# Nanobody mutations against an alphaproteobacterial proteophosphoglycan

This site on a proteophosphoglycan from Alphaproteobacteria confronts a binder with mixed chemistry. Isoleucine, leucine and phenylalanine form an oily helical surface, next to strands and loops that carry glutamate and arginine. A nanobody has to cover the nonpolar surface without leaving polar groups buried and unpaired.

Target sequence: MHITRDGTWHYRGSPIGRKSIVKLFSTVLKLDSEGQYWLETPVERGRIDVEDVPFTAVELDVTGQGRNQRLIFRTNLDEVVTAGPEHSLRVAFDESSGEPSPYVHLRDGLEALLTRAVYYQLAELTVDNPDTGLLGVWSDGVFFALEADEGLVRT

Starting nanobody: EVQLVESGGGLVKPGGSLRLSCAASGFTISLHIMFWFRQAPGKEREFVSAILPSGSTEYADSVKGRFTISRDNAKNSLYLQMNSLRAEDTAVYYCVTFKFYEGEFRFYWGQGTLVTVSS

All structures and binding outcomes here are computed predictions, not measurements. Numbering is sequential along each chain and follows no antibody scheme. Each step is compared with the parent sequence, the best design up to that point, and its mutations are carried forward only if it outperforms that parent.

## Step 1: E104Y

With E104Y in CDR3, predicted binding is reduced. The nanobody's Glu104 forms a salt bridge with target Arg12, whereas tyrosine finds no lasting partner. Binder Phe100 gains packing against target Leu39, Thr41 and Glu44, but this does not compensate. The lost charge pair may contribute in this background, as may the cost of an aromatic ring with nothing to cover. Glu104 stays.

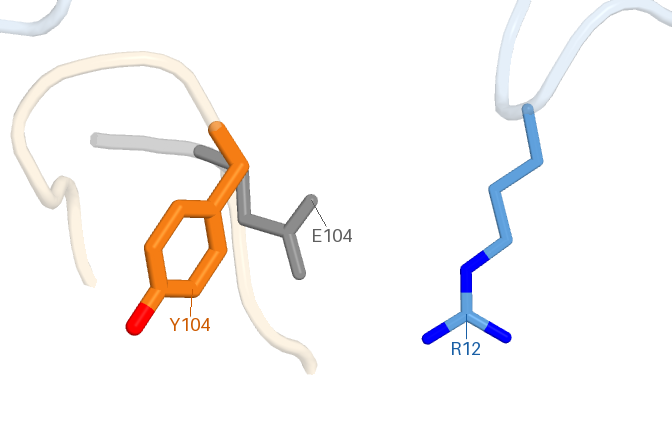
E104Y near target Arg12, with the old side chain in gray, the new one in orange and target residues in blue. These views use one predicted model apiece and draw its polar contacts as dashes; the discussion ignores those that don't recur across predictions.

## Step 2: F105W

The CDR3 mutation F105W improves the modelled interface. Phe105 lies against target Met1, Leu39, Gly46 and Ile48 and makes a backbone hydrogen bond to target Tyr11. Tryptophan instead covers target Leu39 and the strand from Glu44 to Gly46, hydrogen bonding to the Gly46 backbone. Binder Phe98 now reaches target Met1 and Leu39, and binder Phe107 takes over the bond to Tyr11.

The indole probably suits this strand because it combines a broad face with an NH donor, and glycine leaves the main chain accessible. F105W enters the parent sequence.

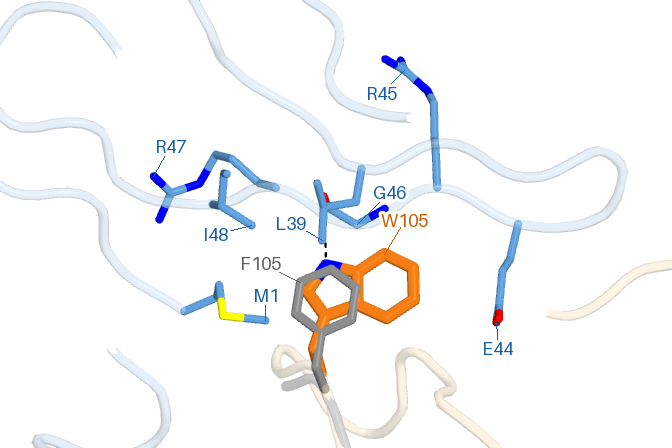
F105W with target Met1, Leu39 and Glu44 through Ile48.

## Step 3: L52A

L52A in CDR2 leaves predicted binding essentially unchanged. Alanine still touches target Leu24, so the longer leucine seems unnecessary for that contact. Binder Ala50 and Pro53 gain contacts with target Leu24 and Thr41, respectively, while binder Phe107 loses its backbone bond to target Tyr11. The parent sequence keeps Leu52.

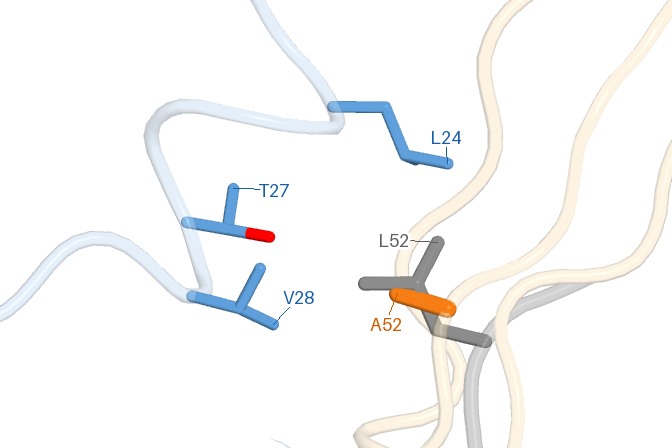
L52A beside target Leu24, Thr27 and Val28.

## Step 4: F100Y

F100Y in CDR3 is expected to have little effect on affinity. Both residues make a backbone hydrogen bond to target Glu44 and rest on target Gly46. The added hydroxyl has no evident partner, which fits the neutral result, and Phe100 is retained.

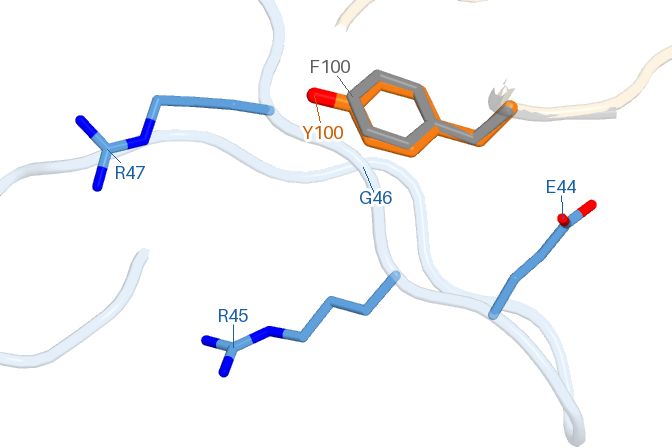
F100Y along the target strand from Glu44 to Arg47.

## Step 5: R106N

Predicted binding is about the same with R106N in CDR3. Asparagine replaces a positive charge close to target Arg12 with a hydrogen bond to that residue. However, the salt bridge from binder Glu104 to the same arginine disappears, so the gain and the loss may cancel. The mutation is not kept.

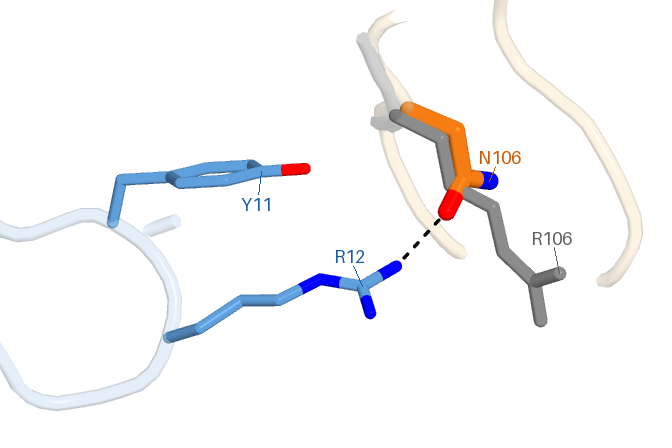
R106N beside target Tyr11 and Arg12.

## Step 6: L52T/F107E

L52T/F107E is a far poorer predicted binder. In CDR2, Thr52 only grazes target Leu24, where leucine sits against it. In CDR3, Glu107 keeps the backbone bond and packing with target Tyr11 but loses the phenylalanine's contact with target Phe25. Binder Ile33 also parts from target Leu24.

Putting a carboxylate in place of a ring beside aromatic side chains is a plausible cause, although the two mutations are not tested separately. Both are dropped.

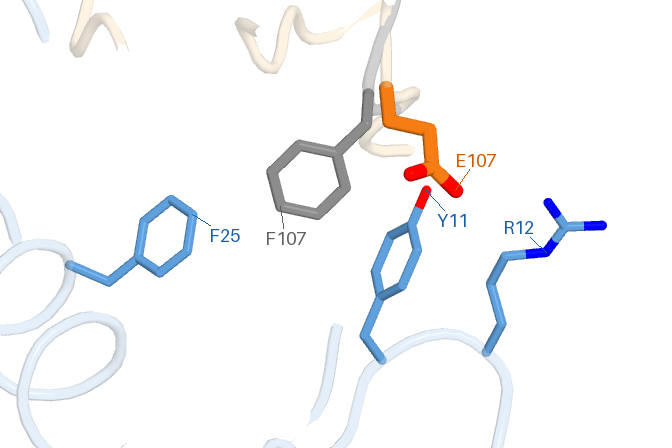
F107E with target Tyr11, Arg12 and Phe25.

## Step 7: F98Y

The modelled interface deteriorates sharply with F98Y in CDR3. Phe98 sits among target Met1, Phe25 and Leu39. Tyrosine keeps the first two and exchanges Leu39 for target Tyr11, while binder His32 loses its contact with target Val43. These modest shifts hardly explain so large an effect. One possibility is that this nonpolar cluster has neither room nor a partner for a hydroxyl. Phe98 remains.

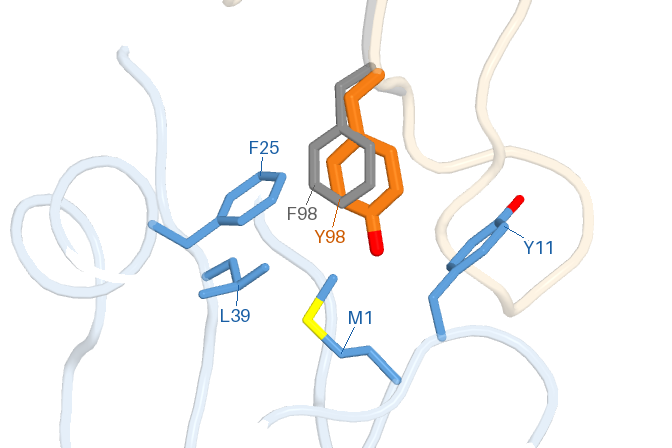
F98Y among target Met1, Tyr11, Phe25 and Leu39.

## Step 8: F100N

F100N gives a predicted binder comparable to the parent sequence. Asparagine gives up the packing on target Gly46 but preserves the backbone hydrogen bond to target Glu44. Together with F100Y, this suggests that the position works mainly through its main chain and does not need a ring. The parent sequence is unchanged.

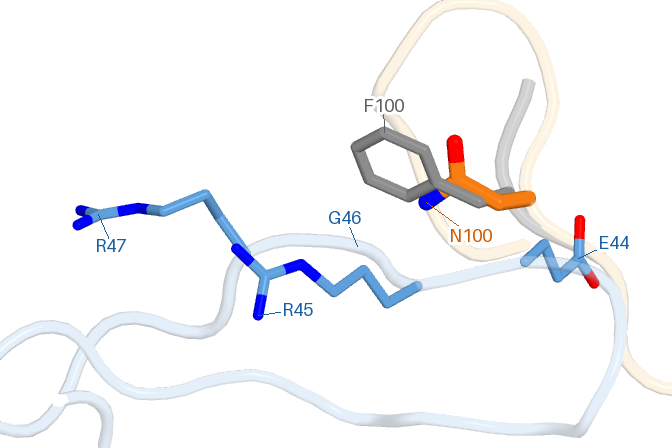
F100N next to target Glu44, Arg45, Gly46 and Arg47.

## Step 9: R106P

R106P is predicted to destabilize the complex severely. Proline removes the like charge near target Arg12 but makes only marginal contact with target Tyr11. The nanobody also loses its Glu104 salt bridge, the Phe98 contact with target Met1 and the Ile33 contact with target Leu24.

Asparagine at this position removes the same charge and salt bridge without penalty, so the likelier problem is that proline's constrained backbone distorts CDR3. Arg106 stays.

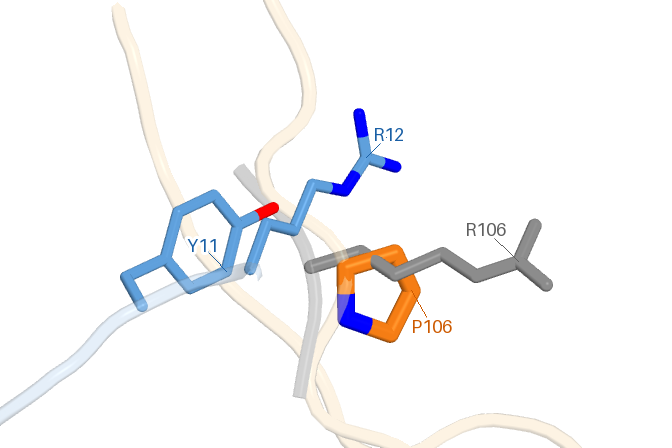
R106P near target Tyr11 and Arg12.

## Step 10: L31Y

With L31Y in CDR1, predicted binding is effectively unchanged. Leucine and tyrosine both lean on Val43 in a target loop, and the larger ring picks up no further partner. Either side chain appears to supply enough nonpolar surface here, and Leu31 is retained.

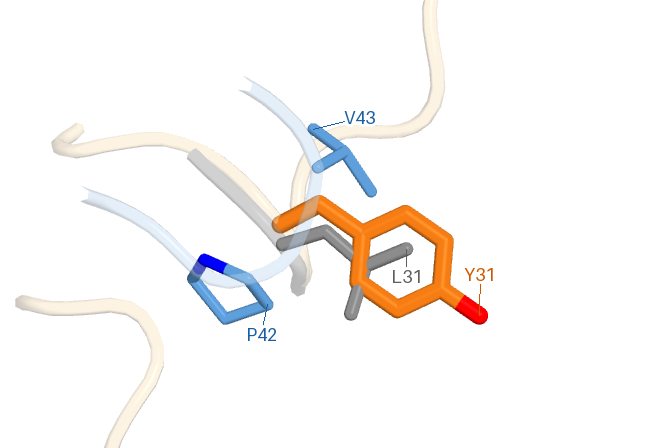
L31Y beside target Pro42 and Val43.

## Step 11: H32N

H32N in CDR1 is expected to enhance affinity. His32 contacts target Val43 and hydrogen bonds to target Glu44, whereas the smaller asparagine only brushes them. Binder Lys99 in CDR3 now forms a salt bridge with that glutamate, although binder Ile33 loses contact with target Leu24.

The benefit may therefore be indirect, with histidine's departure freeing the carboxylate for a positively charged partner. H32N joins F105W in the parent sequence.

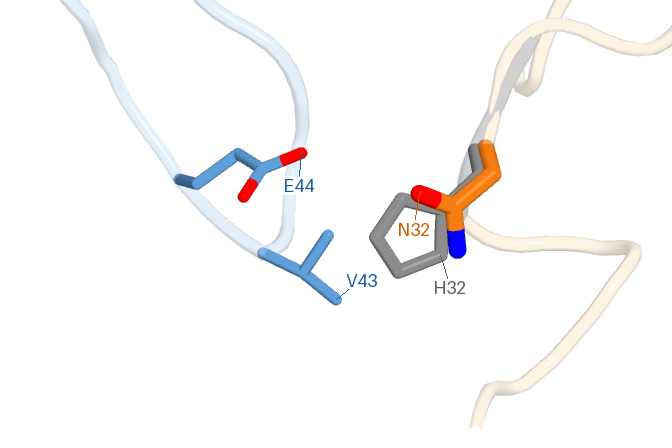
H32N with target Val43 and Glu44.

## Step 12: L31P/F107G

Predicted binding is greatly reduced by L31P/F107G. Pro31 keeps the contacts with target Pro42 and Val43 and adds a backbone hydrogen bond to target Thr41. Gly107 retains its backbone bond to target Tyr11 but has no side chain to lay against that residue or target Phe25.

As in step 6, losing the Phe107 ring accompanies a large decline even though the backbone bond survives. That points toward aromatic packing, but a cost from proline in CDR1 cannot be excluded. Neither mutation is kept.

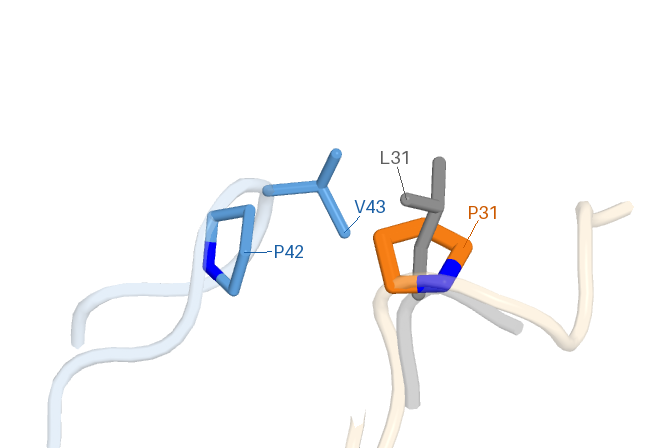
L31P near target Pro42 and Val43.

## Step 13: L31E/W105R

L31E/W105R is a poorer predicted binder. Glu31 still touches target Val43 but loses Pro42. Arg105 stays on target Gly46 and hydrogen bonds to the target's backbone at Arg47 instead of Gly46, giving up the indole's contacts with target Leu39 and Glu44. Binder Glu104 also loses its salt bridge.

Both mutations put charge where a largely nonpolar side chain meets the target, so either could be responsible. Leu31 and Trp105 remain.

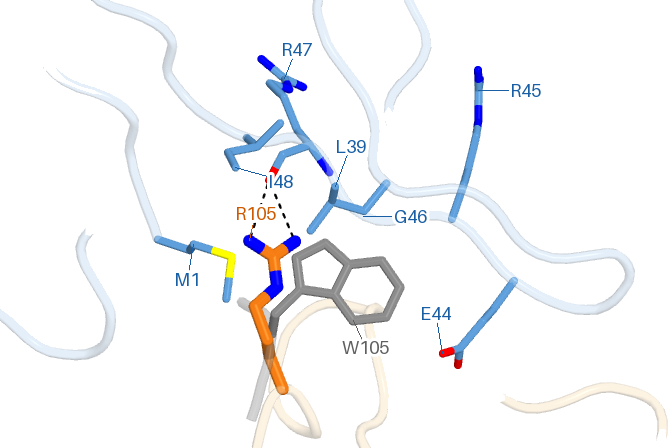
W105R with target Met1, Leu39 and Glu44 through Ile48.

## Step 14: S56Y/F100L

S56Y/F100L is predicted to stabilize the complex. In CDR3, Leu100 preserves the backbone bond to target Glu44 and the contact with target Gly46, and adds packing against Glu44. In CDR2, neither serine nor tyrosine at position 56 has a persistent target contact in this comparison.

A branched side chain may fit the strand better, but neither mutation can be credited alone. The salt bridge between binder Glu104 and target Arg12 is lost, so it appears dispensable here. Both mutations are carried forward.

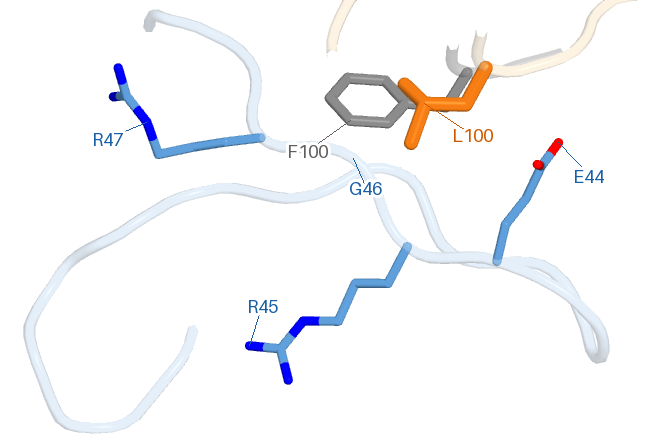
F100L along target Glu44 through Arg47.

## Step 15: L52A

On the current parent sequence, L52A improves the modelled interface. Alanine keeps leucine's contact with target Leu24, binder Phe35 and Ala50 also close on that residue, and binder Pro53 reaches target Thr41. The backbone bond from binder Phe107 to target Tyr11 is again lost.

A smaller side chain may let its neighbours settle nearer the helix. Similar contact changes are neutral in step 3, so the benefit seems to depend on the mutations acquired since. L52A is kept.

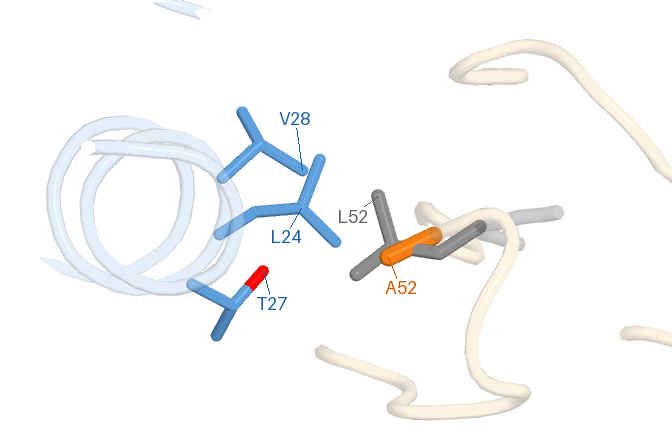
L52A with target Leu24, Thr27 and Val28.

## Step 16: I51L

I51L in CDR2 makes no appreciable difference to predicted binding. Both isomers are only just within reach of target Leu24, and no other contact changes. This is consistent with a conservative exchange at a position contributing little to the interface. Ile51 stays.

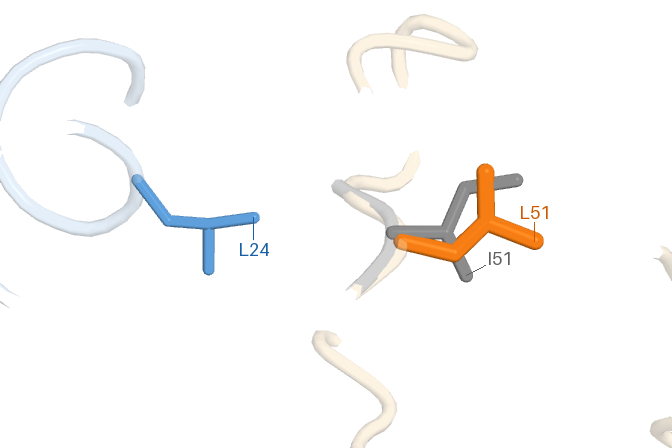
I51L near target Leu24.

## Step 17: I51F/Y56R

I51F/Y56R is expected to reduce affinity. Phe51 loses isoleucine's faint contact with target Leu24. Tyr56, which in this parent lies against target Leu24 and Thr27, becomes an arginine that reaches only Thr27. Binder Phe35 and Ala50 also withdraw from Leu24, although binder Phe107 regains its backbone bond to target Tyr11.

Poorer coverage of the target's leucine is a likely cause, and either mutation could produce it. Neither is adopted.

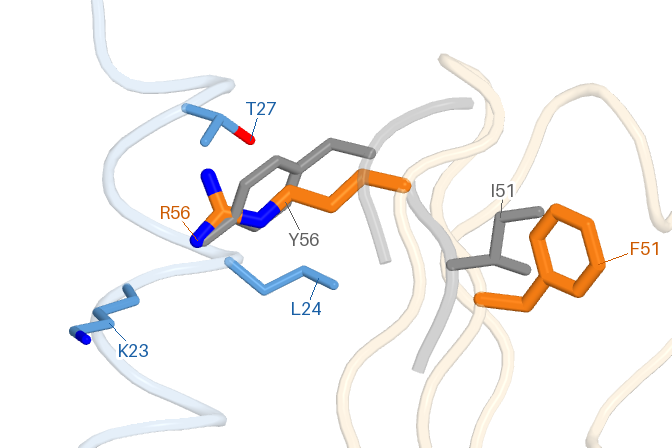
I51F/Y56R beside target Lys23, Leu24 and Thr27.

## The design carrying H32N/L52A/S56Y/F100L/F105W

The best design of the series is the one from step 15. It is a far better predicted binder than the starting nanobody, and its interface is modelled with confidence.

Final sequence: EVQLVESGGGLVKPGGSLRLSCAASGFTISLNIMFWFRQAPGKEREFVSAIAPSGYTEYADSVKGRFTISRDNAKNSLYLQMNSLRAEDTAVYYCVTFKLYEGEWRFYWGQGTLVTVSS

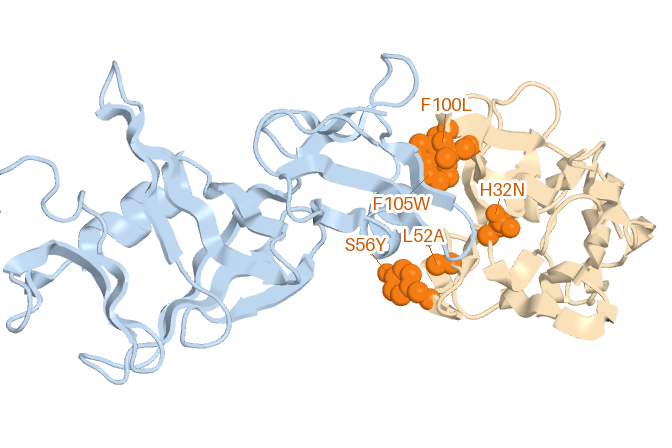
The whole final complex, with the target in pale blue, the nanobody in pale orange and side chains that differ from the start as orange spheres.

## What this target wants from a binder

The predictions favor nonpolar cover over the target's helical surface. Framework Phe37 and Phe47 meet target Ile21, while binder Ile33, Phe35, Ala50, Ala52 and Tyr56 surround target Leu24. A small side chain at 52 helps in the later background. In CDR3, phenylalanine is favored at 98 and probably at 107, both against target Tyr11 and Phe25.

Along the target strand, the models favor tryptophan at binder position 105, for its broad face and its hydrogen bond to target Gly46. Target Glu44 receives a salt bridge from binder Lys99, seen once position 32 is asparagine, and a backbone bond from binder position 100, which accepts varied side chains. Leucine or tyrosine at binder position 31 covers target Val43.

The clearest things to avoid in the nanobody are tyrosine at 98 and proline at 106, followed by tyrosine at 104. Paired mutations also argue, less directly, against removing the ring at 107, placing charge at 31 and 105, or combining phenylalanine at 51 with arginine at 56. Neither relieving the like charge near target Arg12 nor preserving the salt bridge to it is necessary for improved predicted binding.